# Reshaping a nanobody against a Bacteroidales DUF86 protein

Our target was a DUF86 domain-containing protein from Bacteroidales, possibly a single domain of it: MRETAKDKGRLQHILSSIERVQEFTKGMSKEELVNDTLHLHATVYNVQIVGEAVYKLTKEFKESHTETPWRMIEKMRHILVHDYYQINLDILWIVINEDLPVLEEQIKKYISDFKE

We began with this nanobody, numbered sequentially along its chain: EVQLQASGGGLVQAGGSLRLSCAASGRTDSIYLMAWFRQAPGKEREFVTAIRWLKGRTSYTDSVKGRFTISRDNAKNTVYLEMNSLKPEDTAVYYCATTTELTDVSVDRAGLYDYWGQGTQVTVSS

This is the structural model for those sequences.
Amino acid sequence: MRETAKDKGRLQHILSSIERVQEFTKGMSKEELVNDTLHLHATVYNVQIVGEAVYKLTKEFKESHTETPWRMIEKMRHILVHDYYQINLDILWIVINEDLPVLEEQIKKYISDFKE
Amino acid sequence: EVQLQASGGGLVQAGGSLRLSCAASGRTDSIYLMAWFRQAPGKEREFVTAIRWLKGRTSYTDSVKGRFTISRDNAKNTVYLEMNSLKPEDTAVYYCATTTELTDVSVDRAGLYDYWGQGTQVTVSS
């Protein structure tokens, strides 16, 4: 199980990326975010990192933690795939405010379940 | 690659209750939204309700608010529609549907749903 031993570090990476999204969007409305290109692009980058980091979790880990819809979350790595010059803000906003907070709580629990 | 099986329809008197189920199989770890639509004879298919899979936030069309409740059981990959205070106007074939794409948050549009179950008939007699 050497590959699954690395999953704790991957979970910590996911958590860090979620926390950056929260930091970059703190106190912002949807309108403020769309009009602040620097925060918008930094936020999108970190949302895609969450998807990529989840993709790298082992199959064994994901199969033992079925409460989390891992393949749905992995699709965040492709949030710009259909439109490299246009971000679907409605989808991004839901991901930021609804999906990531739930994922964050799940990830924290999973990290805490690892034995030291 | 998600398959949906709707069940629980039937004949009921006005004011009665029914519970519909929609069981998902296949790539269920990709589910983003689950929804119910209905189609009455001679009418267009219409949105009834949806639930976001991860957060559980629900949406309802106005005509069913307060009478219908959508819920989910993640362990069984199943959504439920509790239908109370049924009216003859609720008579329709009820379809469950899902999408696995992060493409739109307008949950009431049928074109956003990639996978559809077979319908289950609900008939409400006067």
């Amino acid at each position: 199980m050497r590959e699954t031993a690395k999953d704790k570090g991957r979970l910590q990476h996911i958590l860090s990326s979620i926390e950056r999204v929260q930091e970059f969007t703190k106190g912002m409305s949807k309108e403020e975010l769309v009009n602040d290109t620097l925060h918008l692009h930094a936020t999108v980058y970190n949302v895609q990192i969450v998807g990529e980091a989840v993709y790298k979790l082992t199959k064994e880990f994901k199969e033992s933690h079925t409460e989390t819809p891992w393949r749905m979350i992995e699709k965040m790595r492709h949030i710009l795939v259909h439109d490299y010059y246009q971000i679907n803000l409605d989808i991004l906003w839901i991901v930021i405010n609804e999906d990531l907070p739930v994922l964050e709580e799940q990830i924290k629990k999973y990290i805490s379940d690892f034995k030291e | 690659e998600v398959q949906l099986q709707a069940s629980g329809g039937g004949l009921v008197q006005a004011g009665g209750s029914l519970r519909l189920s929609c069981a998902a199989s296949g790539r269920t770890d990709s589910i983003y939204l689950m929804a119910w639509f209905r189609q009455a004879p001679g009418k267009e298919r219409e949105f009834v309700t949806a639930i976001r899979w991860l957060k559980g936030r629900t949406s309802y069309t106005d005509s069913v608010k307060g009478r219908f409740t959508i819920s989910r059981d993640n362990a069984k990959n199943t959504v439920y529609l509790e239908m109370n205070s049924l009216k003859p106007e609720d008579t329709a074939v009820y379809y469950c549907a899902t999408t696995t794409e992060l493409t739109d948050v307008s949950v009431d549009r049928a074109g956003l749903y990639d996978y559809w179950g077979q319908g289950t008939q609900v008939t409400v007699s006067s």

The site was mostly helical. One target stretch, from P69 to I79, presented methionines beside the positive R71 and K75. Another, from D90 to Q106, mixed hydrophobic residues with the acidic E98 and D99. The nanobody's CDR1 lay near target R71, CDR2 faced the acidic pair, and CDR3 ran from K75 toward I94.

Every structure and binding outcome you will meet came from computer prediction, not from experiment. Each mutant was built on the current lead and compared with it.

## S30A + L54V

S30A in CDR1 with L54V in CDR2 was predicted to be very harmful. Binder S30 had rested on target R71, and L54 on P69, M72, D99 and V102. The mutant could not be placed reliably. Valine may have been too short for that patch, but we cannot separate the two mutations.

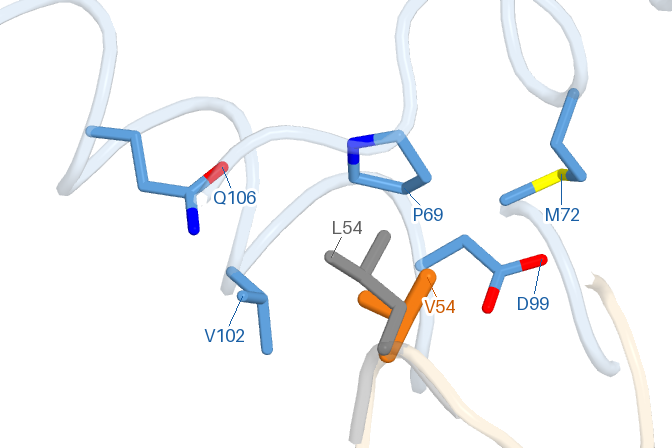
L54V near target P69, M72, D99 and V102, with the old side chain gray, the new one orange and target residues blue. Throughout, dashed lines are the polar contacts of just the one model drawn; the description keeps to bonds found in a majority of the models.

## R27E

R27E, in CDR1, was predicted to be harmless, with no clear gain. It turned a like-charge encounter with target R71 into a salt bridge. Binder D29 also paired with R71, while V105 lost contact with target D90. The charges looked better matched, yet the starting design remained the lead.

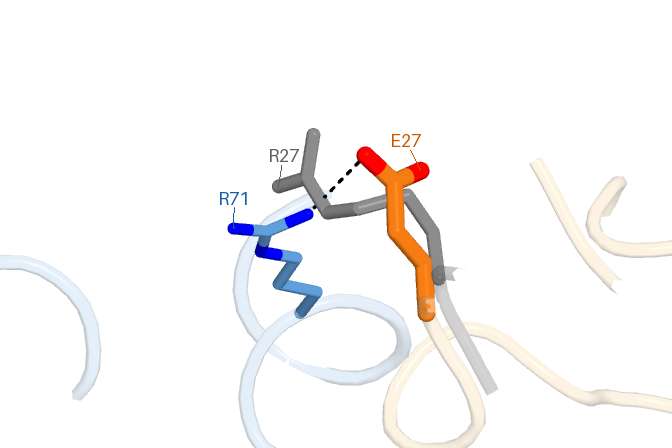
R27E beside target R71.

## L54Y + S106N

L54Y in CDR2 plus S106N in CDR3 gave a better predicted binder. Tyrosine kept leucine's contacts and extended to target I73, L103 and Q106, hydrogen bonding to Q106 and the L103 backbone. A large ring with a polar tip seemed to suit this mixed surface. Binder residue 106 had no lasting contact before or after, so tyrosine was the likelier contributor, though it was never tested alone. Both mutations were carried forward.

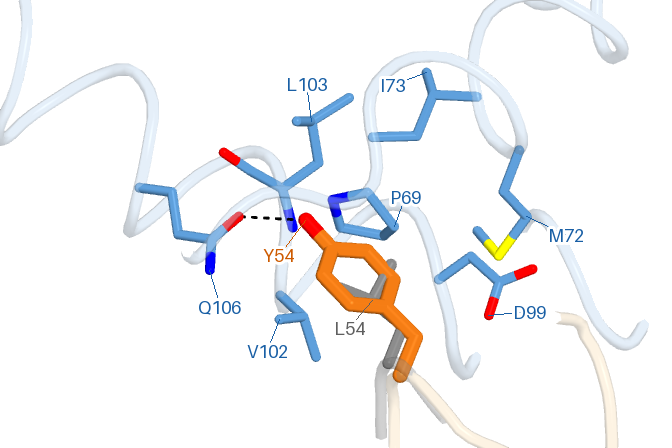
L54Y among target P69, M72, I73, D99, V102, L103 and Q106.

## Y54F + K55R

The CDR2 pair Y54F + K55R scored far below the current lead, and its placement was uncertain. Phenylalanine lacked the hydroxyl available for bonding to target L103 and Q106. Arginine put a larger charged group where lysine had lain against target E98 and V102. Either could have been responsible.

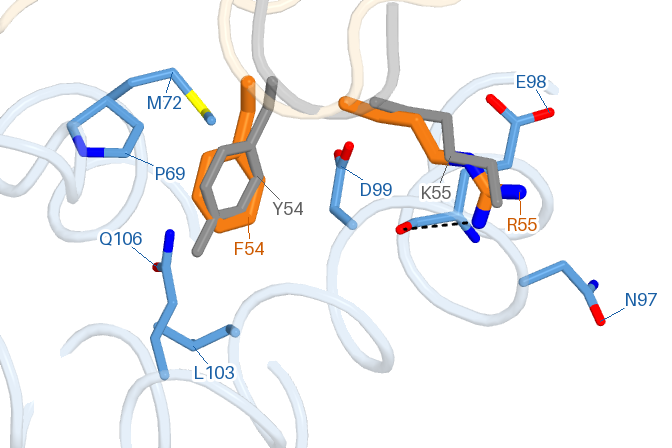
Y54F + K55R near target P69, M72, E98, D99, L103 and Q106.

## T103I

T103I, in CDR3, made a poorer predicted binder. Threonine had only grazed target N88 and I91, and isoleucine just brushed I91. The added hydrophobic bulk found no real packing, but such faint contacts did little to explain the decline.

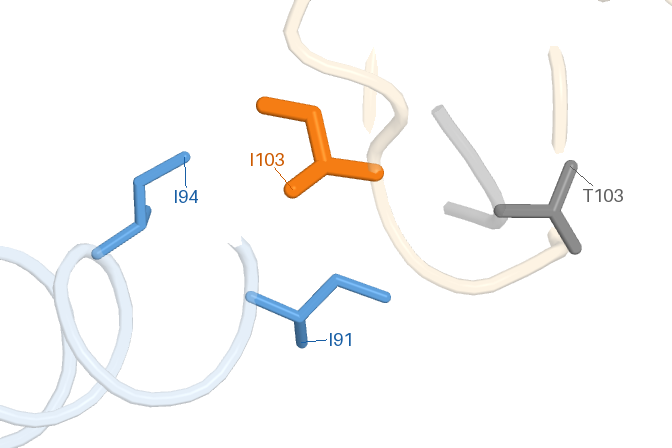
T103I near target I91 and I94, with the old binder superimposed on the new pose.

## R52W

In CDR2, R52W was predicted to be severely damaging. Arginine had formed salt bridges with target E98 and D99, and with tryptophan no trustworthy complex emerged. A bulky neutral ring probably could not replace a positive charge between these acids.

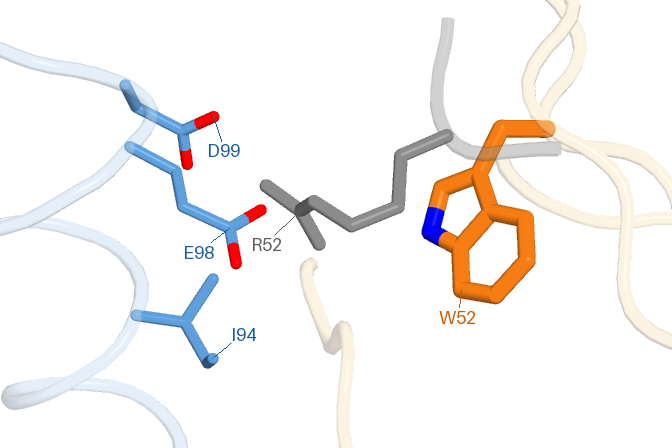
R52W near target I94, E98 and D99.

## D29T

D29T, in CDR1, scored well below the current lead. Aspartate had lain against target R71 while its backbone hydrogen bonded to that of M72. Threonine lost both interactions and touched T66 instead, suggesting that the loop had shifted.

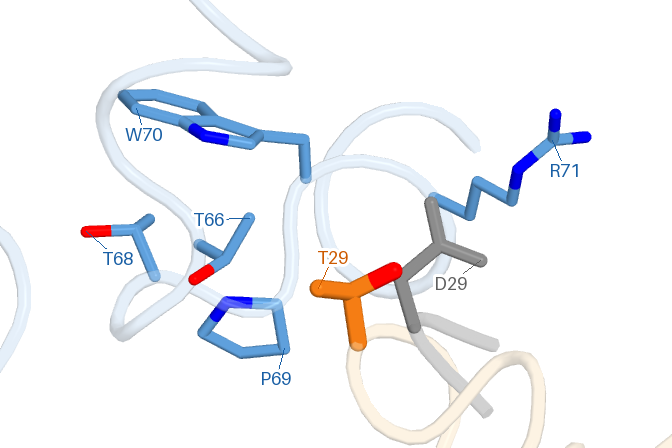
D29T near target T66, P69, W70 and R71.

## T100D

For T100D, in CDR3, the prediction was a much poorer binder. Threonine had used its backbone to hydrogen bond with target K75. An acid near a lysine might sound attractive, but the model found no convincing arrangement for this mutant.

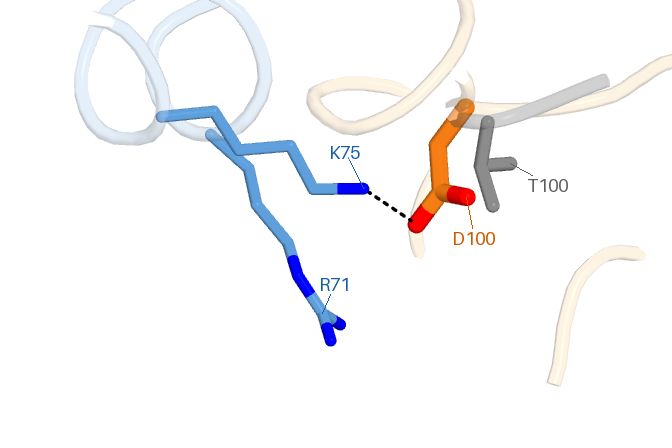
T100D near target R71 and K75.

## D29S

Back in CDR1, D29S was predicted to be harmful. Serine made backbone hydrogen bonds with target R71 and M72, but lost aspartate's packing on R71. Since threonine had also fallen short, the acidic side chain itself probably mattered beside that arginine.

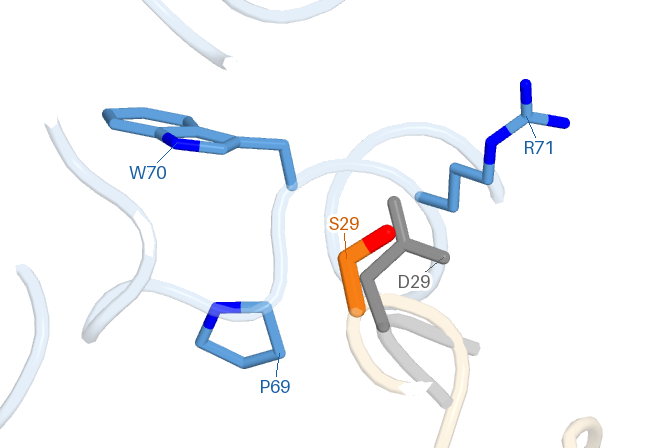
D29S near target P69, W70 and R71.

## T100E

T100E, in CDR3, was predicted to be highly damaging. As with aspartate, there was no dependable structure in which to check the backbone bond to target K75. Binder E101 already paired with that lysine, so a neighbouring acid of either length may have disturbed the loop.

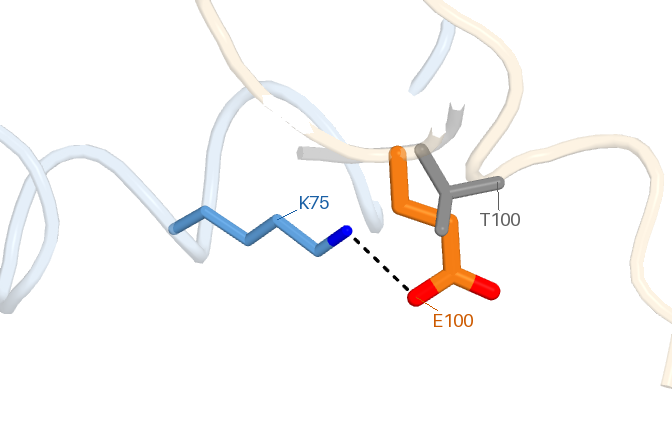
T100E beside target K75.

## L102F + T103L

Together, the CDR3 mutations L102F + T103L scored below the current lead. Binder L102 had packed only on target I91, whereas phenylalanine also reached K75, M76 and V95. Leucine at binder position 103 merely skimmed target N88 and I91, as threonine had. Given the T103I result, that leucine may have outweighed the extra packing, but this pair could not settle it.

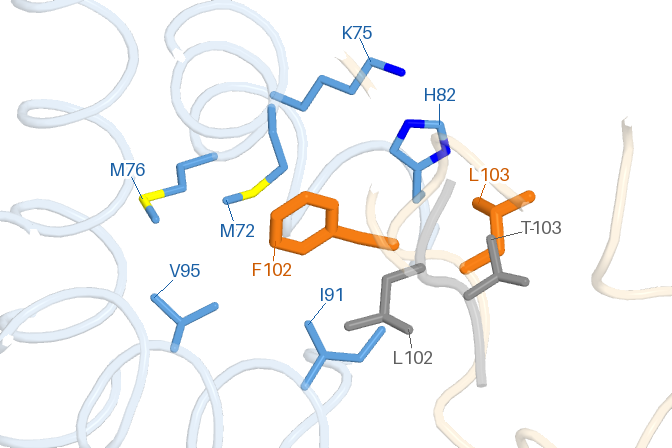
L102F + T103L near target M72, K75, M76, I91 and V95.

## R27L

R27L, in CDR1, was predicted to be tolerated, leaving the lead unchanged. Leucine gave up contact with target R71. Binder T28 gained a backbone hydrogen bond to R71, while D29 traded its backbone bond with M72 for a salt bridge with K75. These changes may have cancelled out.

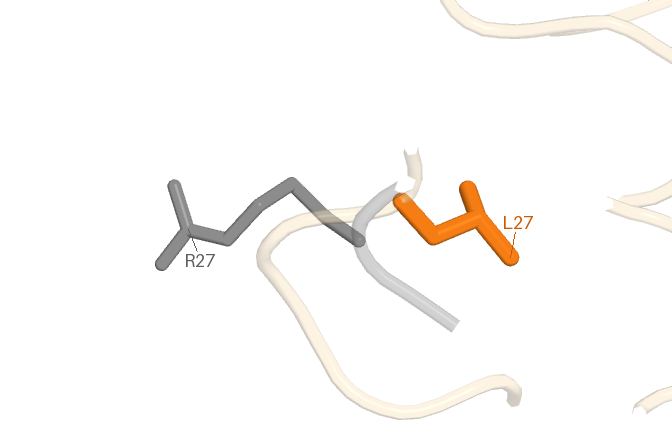
R27L, with the old binder overlaid on the new pose and no target residue near enough to draw.

## K55V

K55V, in CDR2, was predicted to be advantageous. Lysine had packed on target E98 and V102 without forming a salt bridge. Valine packed on E98 and D99, and binder L102 gained contact with target K75. With binder R52 and R57 already supplying positive charge, a compact side chain may simply have fitted better. This mutant became the lead.

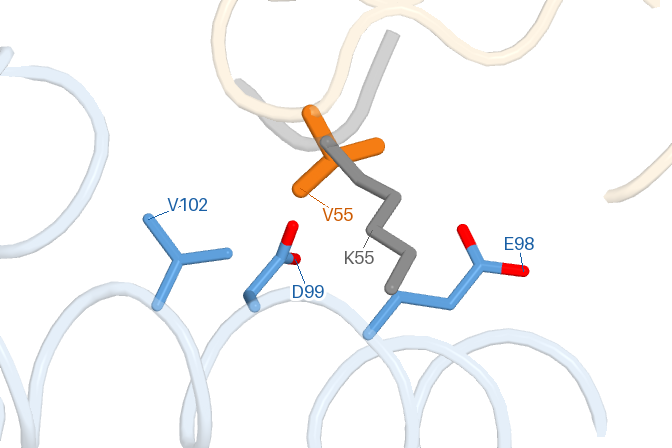
K55V beside target E98, D99 and V102.

## L112I

L112I, in CDR3, scored about level with the current lead. Neither side chain made lasting contact with the target, consistent with a conservative swap away from the interface. We kept leucine.

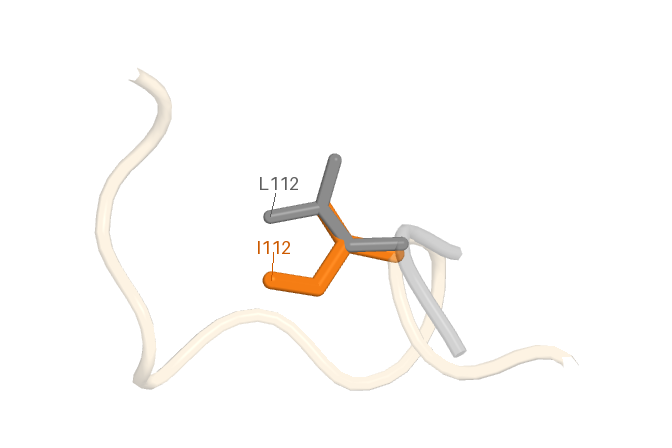
L112I, with no target residue close enough to show.

## R27W

R27W, in CDR1, made no clear difference to predicted binding and was not retained. Tryptophan still leaned on target R71, without the like-charge encounter. Arginine, glutamate, leucine and tryptophan had now fared similarly, suggesting that this position contributed little.

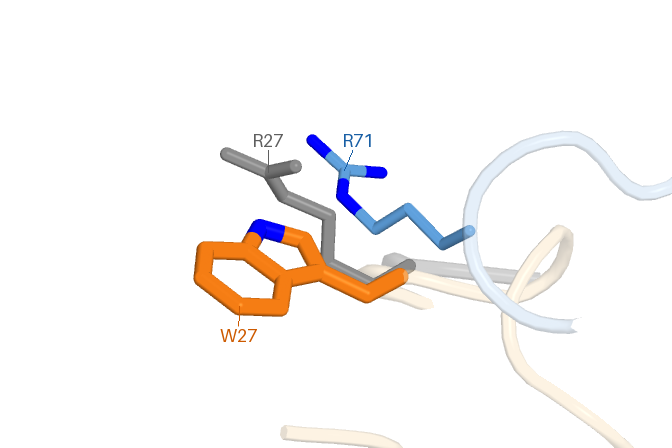
R27W beside target R71.

## L102Y

L102Y, in CDR3, was predicted to be helpful. In the current lead, leucine touched target M72, K75 and I91. Tyrosine kept these, added M76, I79 and V95, and hydrogen bonded to the M72 backbone. The ring appeared to fill a hydrophobic space between the helices while finding a polar partner. Although binder D104 came close to the like-charged target D90, this mutant took over as the lead.

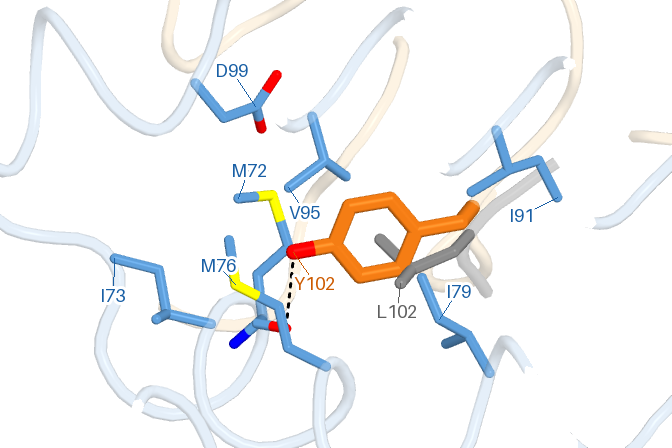
L102Y among target M72, M76, I79, I91 and V95.

## S30N + Y54N

S30N in CDR1 with Y54N in CDR2 produced a far poorer predicted binder. Where serine had brushed target R71 and M72, N30 packed on R71 and hydrogen bonded to K75. N54 still bonded to target Q106, but lost the L103 backbone bond and all packing except on P69. Binder V105 also left target I94. Losing the ring was the likeliest cause, though the mutations were not separated.

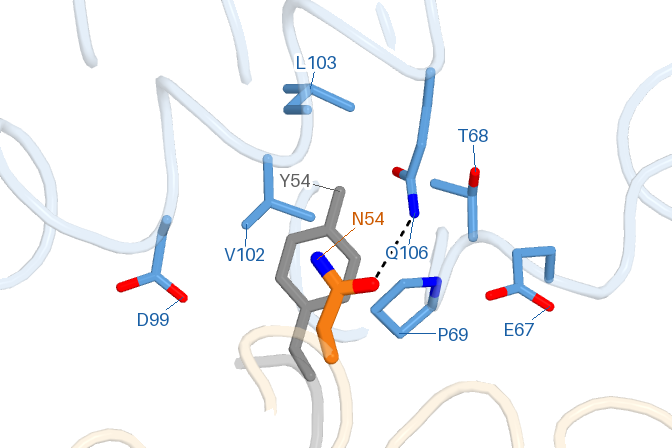
Y54N near target P69, D99, V102, L103 and Q106.

## R27S + Y54R

R27S in CDR1 plus Y54R in CDR2 was predicted to be strongly harmful, with no credible placement on the target. Serine replaced the arginine beside target R71, and a flexible, charged chain replaced the ring spanning P69 to Q106. The tolerance of binder position 27 pointed toward Y54R as the cause, without proving it.

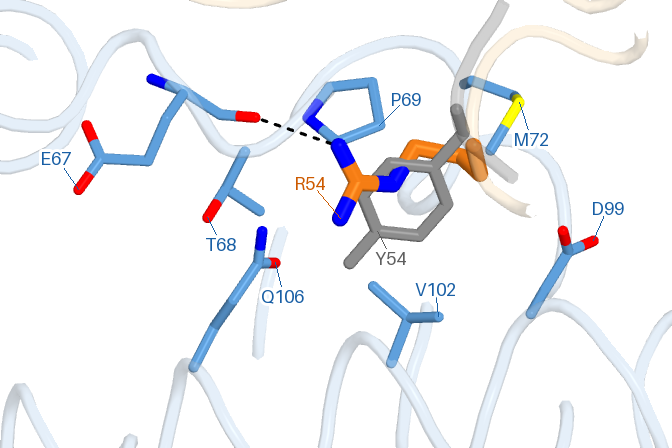
Y54R near target P69, M72, D99, V102 and Q106.

## The final design

The best design carried L54Y + K55V + L102Y + S106N. It was a far better predicted binder than the start, with a confidently modelled interface.

Its sequence was: EVQLQASGGGLVQAGGSLRLSCAASGRTDSIYLMAWFRQAPGKEREFVTAIRWYVGRTSYTDSVKGRFTISRDNAKNTVYLEMNSLKPEDTAVYYCATTTEYTDVNVDRAGLYDYWGQGTQVTVSS

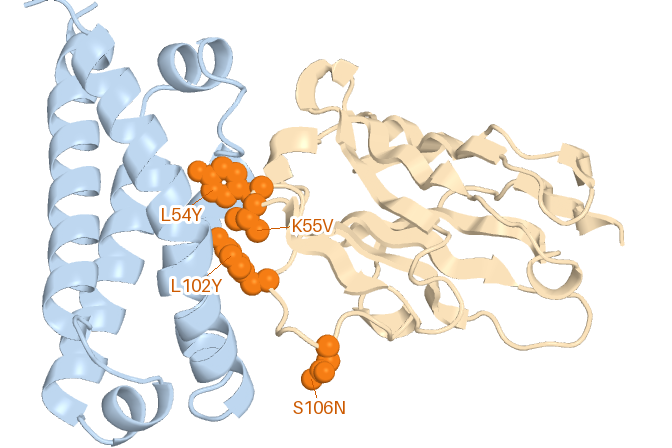
The final complex, with the target pale blue, the binder pale orange and the side chains changed from the start as orange spheres.

## What this target wanted

The predictions favored tyrosines at binder positions 54 and 102, each combining broad packing with hydrogen bonding to the target backbone. Y54 covered the patch around target P69, V102 and L103, while Y102 lay among M76, I79, I91 and V95. The evidence was cleaner at 102, because position 54 was only ever changed alongside another.

Around those rings, the models favored matched charges: binder R52 against target E98 and D99, and binder D29 beside target R71. The salt bridges from binder R57 to E98 and E101 to K75 were also present at the finish, but were never tested. At binder position 55, compact valine was preferred to lysine.

The predictions argued against acids at binder position 100, larger hydrophobic residues at 103, and giving up D29, R52 or Y54. Binder position 27 accepted varied chemistry and 112 a conservative swap, but neither offered a predicted gain.